# Substitutions in a minibinder against a pentatricopeptide repeat protein

The target is a pentatricopeptide repeat-containing protein from Pentapetalae.

Target sequence: MSAVMEYMQKYQYSWTSVTYNVLIDAFGRAGDLKQMEHLFRLMQSERIKPNCVTLCSLVRAYGQAGKADKIKGVLRFIDNSDVMLDTVFFNCLVDAFGRMECFAEMKDVLEMMKQKGCKPDKITYRTMVKAYSISGMKSHVKELQGLSESGWKSSIEDGEV

Starting minibinder: SLSPEERKNRLLEAMAEAIQESDDAEPILALYRRLMRTSDPDEIDRIRRELREYVEAERRRQQ

Every structure and binding effect described here is predicted by computation, not measured.

## 1. E13->R/Y32->I

The binder substitutions E13->R/Y32->I raise predicted affinity. On helix 1, arginine lies against target W15, as glutamate did. On helix 2, isoleucine keeps tyrosine's contact with target F27 but loses L23 and L39. The binder shifts, bringing its A16 against target L23. Neither substitution can be credited alone, and both carry forward.

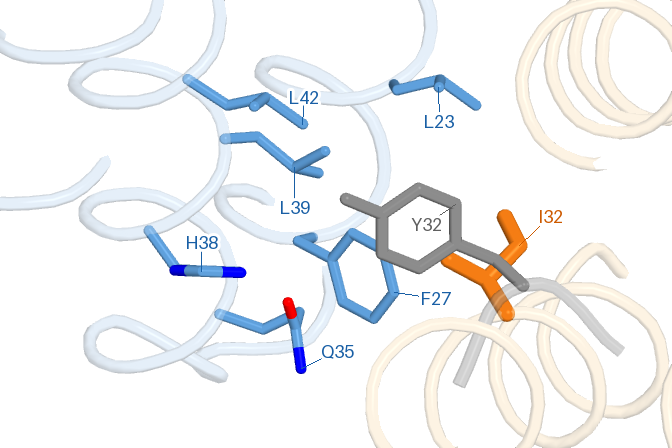
Y32->I beside target L23, F27 and L39, with the old side chain gray, the new one orange and target residues blue. Here and below, any dashes link polar atoms that lie close in one sampled model; the discussion ignores those that don't recur across predictions.

## 2. L12->Q/E17->D/L29->F

Predicted affinity is far lower with L12->Q/E17->D/L29->F, and no reliable binding arrangement emerges. Previously, binder L12 met target L23, binder E17 grazed target W15, and binder L29 rested on target A26 and F27. A polar amide or a bulky ring may disrupt this nonpolar packing.

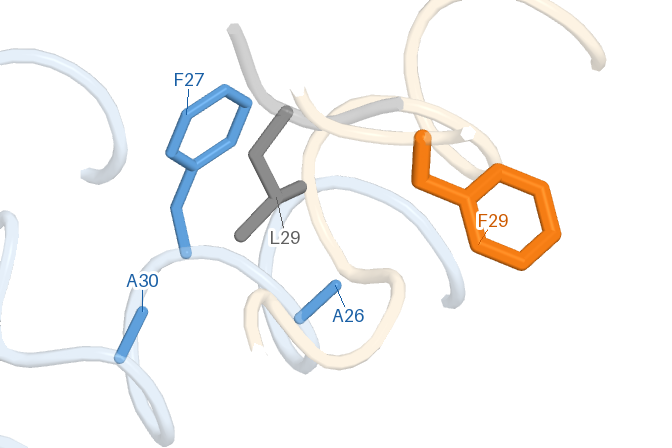
L29->F near target A26, F27 and A30, with the variant overlaid on the earlier pose.

## 3. L12->W/M36->S

L12->W/M36->S brings a large predicted loss, leaving the binder's placement uncertain. Tryptophan may be too large for leucine's place beside target L23, while serine is probably too short to replace methionine against target H38 and L42.

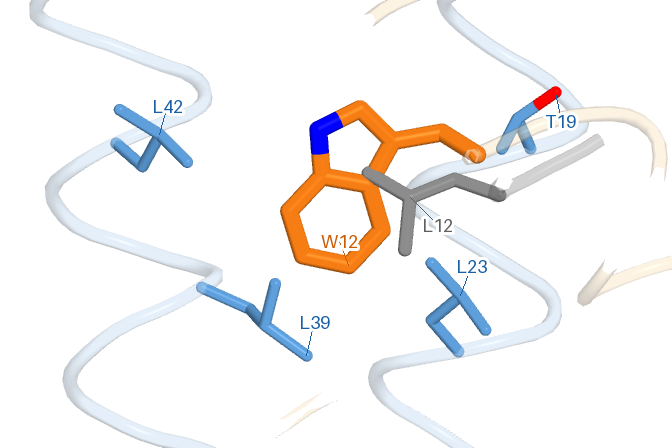
L12->W with target T19, L23, L39 and L42.

## 4. L29->M

L29->M leaves predicted affinity essentially unchanged. Methionine covers target A26 and F27 just as leucine does, suggesting that this patch accepts a flexible nonpolar chain of similar size. Leucine stays.

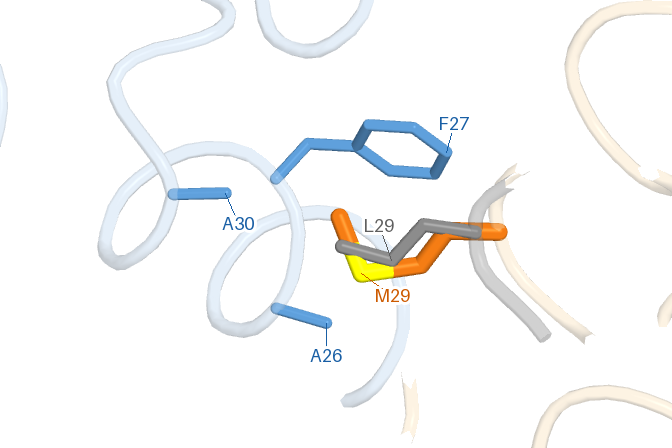
L29->M beside target A26, F27 and A30.

## 5. Q20->S/M36->L

With Q20->S/M36->L, predicted affinity is about level with the best design so far. The shorter serine only brushes target V22, where glutamine packed. Leucine keeps methionine's contact with target H38 and trades target L42 for L39. The pair appears tolerated but is not adopted.

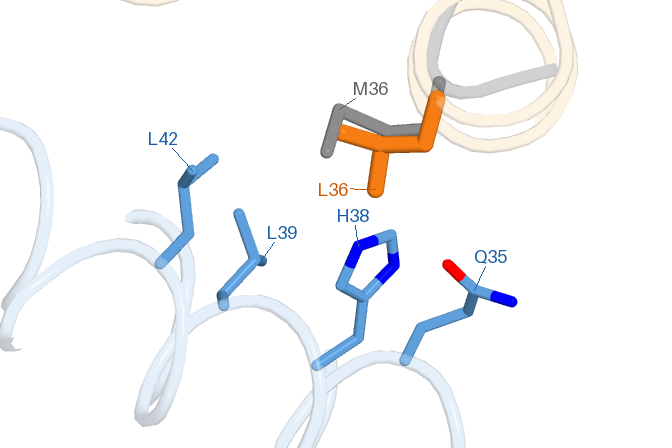
M36->L among target Q35, H38, L39 and L42.

## 6. R13->E/M36->P

A large predicted loss follows R13->E/M36->P. Arginine lay on target W15 and methionine on target H38 and L42, but the variant has no dependable pose. Since the starting design accommodates glutamate, the likelier cause is proline, which lacks a backbone amide hydrogen and may distort helix 2.

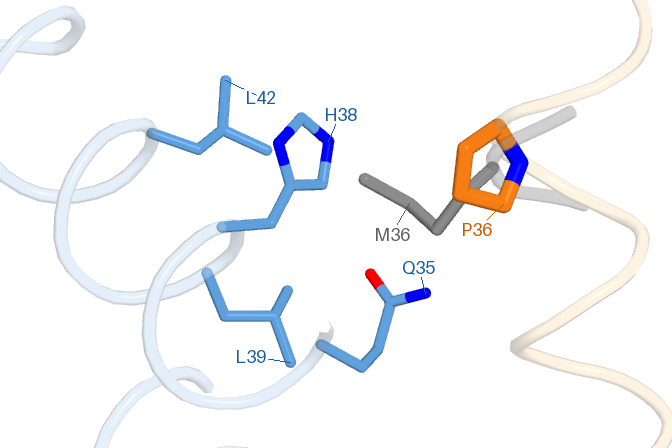
M36->P near target H38 and L42, with the variant superimposed on the earlier pose.

## 7. A16->L

A16->L alone sharply lowers predicted affinity. Alanine's methyl group nestles among target T19, V22 and L23, whereas the leucine variant cannot be placed with confidence. There is probably too little room for a larger, branched side chain.

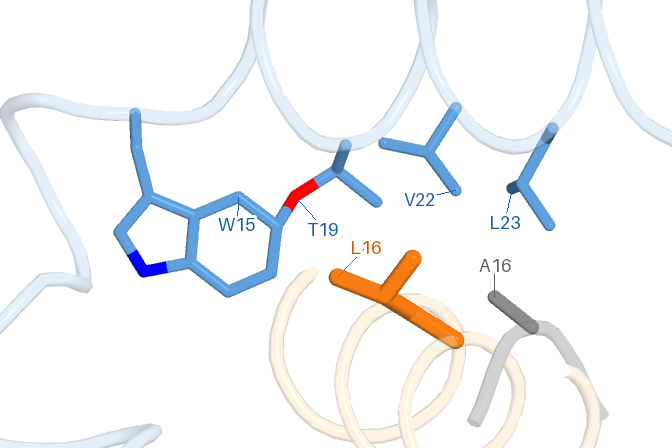
A16->L with target W15, T19, V22 and L23.

## 8. E17->M/E26->A

Predicted affinity is lower for E17->M/E26->A. The glutamates lightly touched target W15 and A30, respectively, and neither replacement holds a consistent contact. Such marginal interactions do little to explain the result.

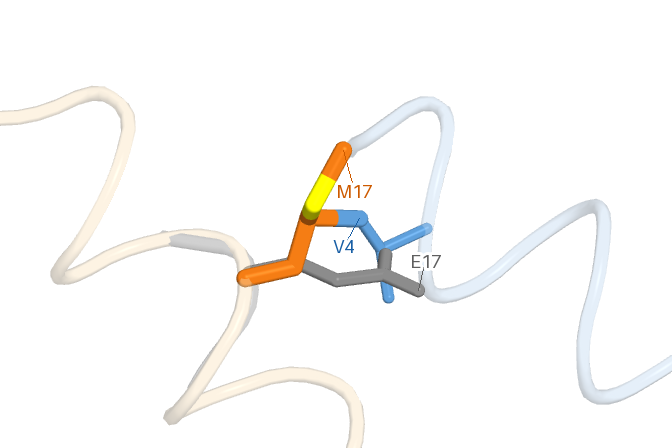
E17->M and target V4, with the old binder overlaid on the new pose.

## 9. R13->Q

R13->Q gives a predicted gain and joins I32 in the best design so far. Both arginine and glutamine lie against target W15, so the contacts offer no clear explanation. A shorter, neutral side chain may suit the surroundings of this ring better.

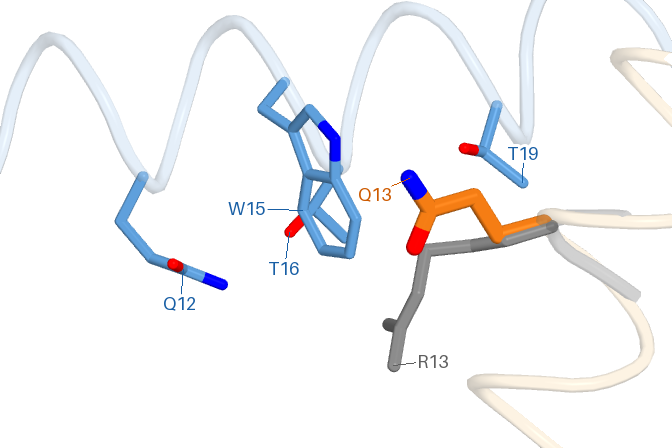
R13->Q beside target Q12, W15, T16 and T19.

## 10. Q20->V/L29->I/I32->M

The variant Q20->V/L29->I/I32->M has lower predicted affinity. As the binder shifts, valine keeps only a trace of glutamine's contact with target V22. Binder residue 29 stays on target A26 but leaves F27 for R29 and A30, while methionine adds target L23 and A26 to F27.

Elsewhere, binder E26 gains a salt bridge to target R29, but binder I19 and R33 lose target A26 and F27, respectively. The new contacts apparently fail to compensate for the displaced packing.

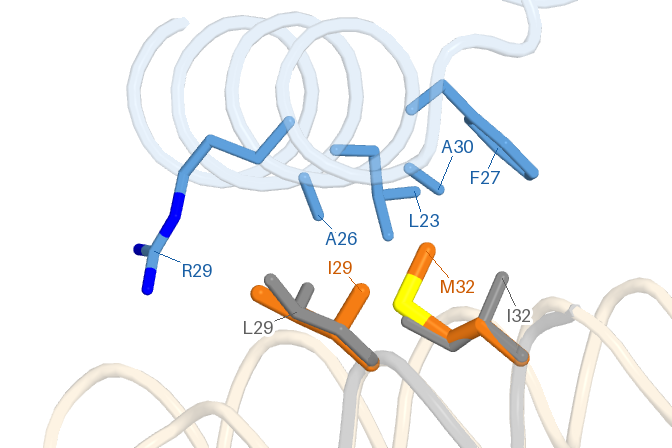
L29->I/I32->M near target L23, A26, F27, R29 and A30, with the old binder overlaid on the new pose.

## 11. N9->S

N9->S produces a predicted loss. Asparagine skimmed target Y20 and E46, while serine finds no lasting partner. Binder Q13 also leaves target W15, and binder I19 leaves target V22. This loosening of helix 1 may outweigh the relief of separating binder E5 from the like-charged target E46.

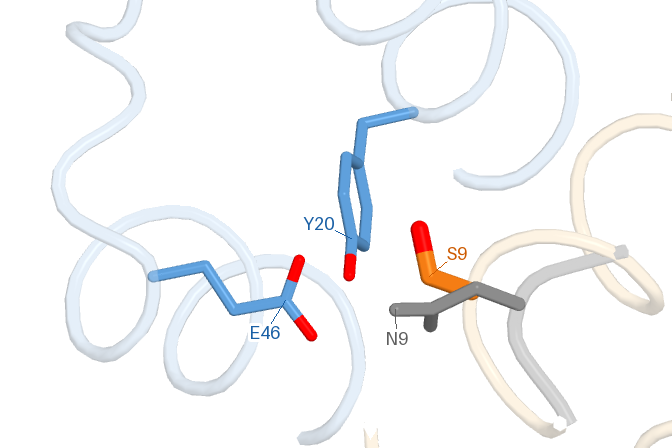
N9->S with target Y20 and E46.

## 12. N9->S/L12->V/I32->Y

Predicted affinity is higher with N9->S/L12->V/I32->Y, and all three carry forward. In a shifted pose, binder S9 meets target Y13 and hydrogen-bonds to target W15. Binder residue 12 moves from target L23 to W15, and the restored tyrosine spans target L23 and F27, where isoleucine reached only F27. Binder E5 again separates from target E46, while binder A16 and M36 give up target L23 and H38, respectively.

Serine alone was unfavorable, so its new role seems to depend on the accompanying substitutions and the altered pose.

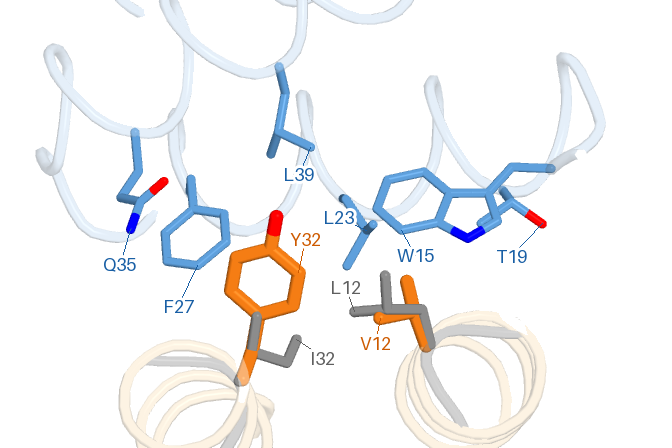
L12->V/I32->Y near target W15, L23 and F27, with the old binder superimposed on the new pose.

## 13. V12->I/L29->Y

V12->I/L29->Y causes a large predicted loss, with no trustworthy model of the complex. Valine sat on target W15 and leucine on target A26 and F27. Both replacements add bulk, so crowding at either site is plausible.

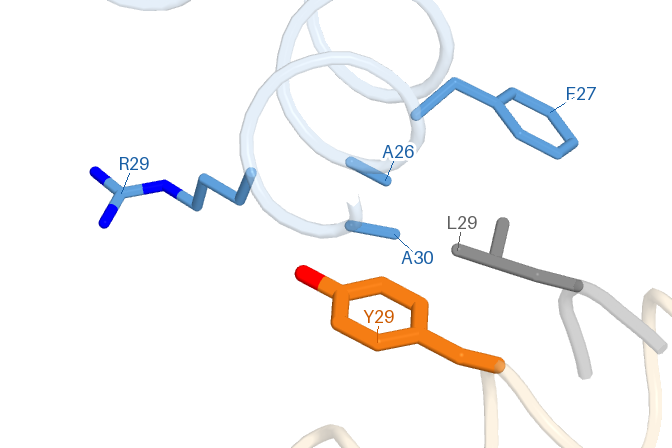
L29->Y beside target A26, F27, R29 and A30.

## 14. I19->F/L29->Y

For I19->F/L29->Y, predicted affinity is much lower and the pose is unresolved. Isoleucine covered target V22 and A26, next to leucine on target A26 and F27. Two rings may overfill this region. Every variant with an aromatic residue at binder position 29 fares badly, although none isolates that substitution.

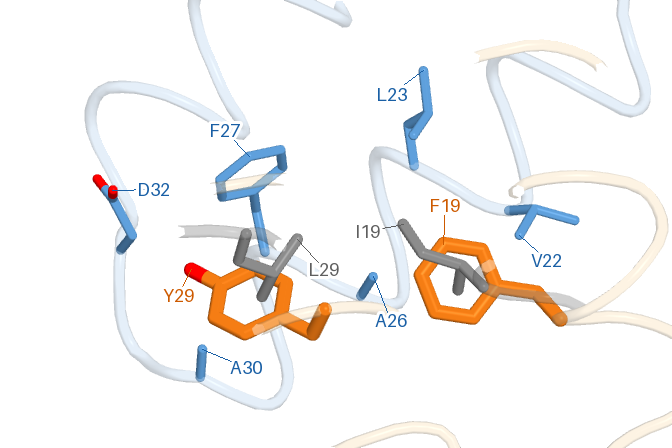
I19->F/L29->Y with target V22, A26, F27 and A30.

## 15. R10->A/E26->R/Y32->S

R10->A/E26->R/Y32->S lowers predicted affinity greatly. Binder position 10 has no stable partner before or after, and position 26 loses a glancing contact with target A30. Serine retains target F27 but lacks tyrosine's reach to target L23. Binder Q13 also loses target W15, though binder M36 gains target L39. Reduced nonpolar coverage by residue 32 is a plausible, unproven cause.

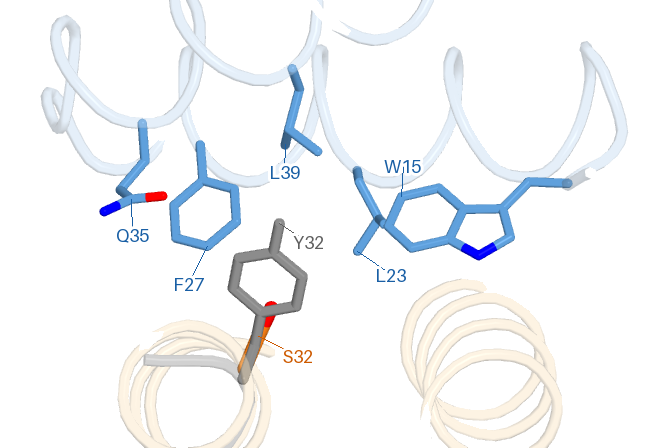
Y32->S near target L23, F27, Q35 and L39.

## 16. A16->E

A16->E results in a large predicted loss. Glutamate keeps alanine's contacts with target T19 and V22, adds V18 and hydrogen-bonds to T19, but binder Q13 comes away from target W15. Fitting a larger, charged group into this close-packed site probably costs more than the hydrogen bond returns.

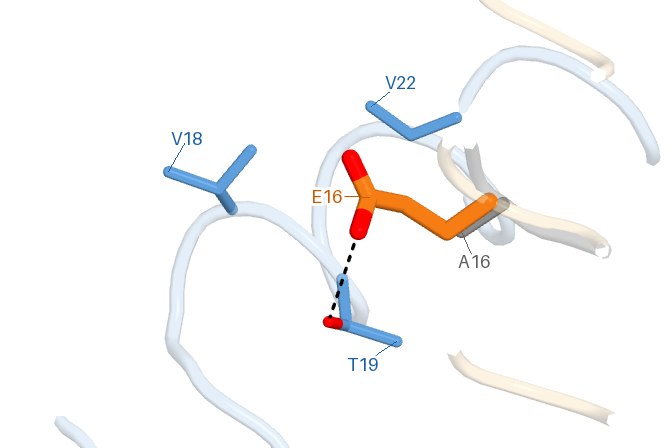
A16->E with target V18, T19 and V22.

## The final design and what the target favors

Variant 12 is the best overall, with a confidently modelled interface and far higher predicted affinity than the start. Its net substitutions are N9->S/L12->V/E13->Q.

Final sequence: SLSPEERKSRLVQAMAEAIQESDDAEPILALYRRLMRTSDPDEIDRIRRELREYVEAERRRQQ

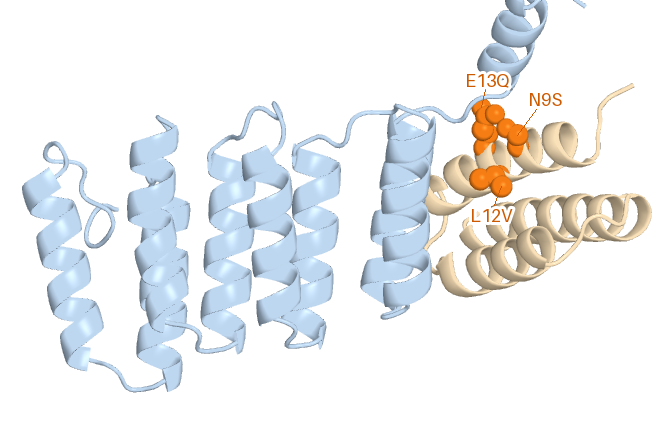
The final complex, with the target pale blue, the binder pale orange and side chains that differ from the start as orange spheres.

On binder helix 1, the predictions favor a cluster around target W15: a hydrogen-bonding S9, a compact V12 and a neutral Q13. Serine is favored only in the variant that also has V12 and Y32. Binder A16 is best kept small against target T19 and V22, with binder I19 and Q20 continuing the packing over V22.

On helix 2, they favor a medium-sized nonpolar chain, leucine or methionine, at position 29 against target A26 and F27. Position 32 appears to need substantial nonpolar surface against target F27, from tyrosine in the final pose or isoleucine in an earlier one. Binder R33 forms a salt bridge with target D32, though no variant tests its value.

The predictions argue most directly against bulk or charge at binder position 16. Combined substitutions also cast doubt on aromatic rings at 12, 19 and 29, glutamine at 12, serine at 32 and proline at 36.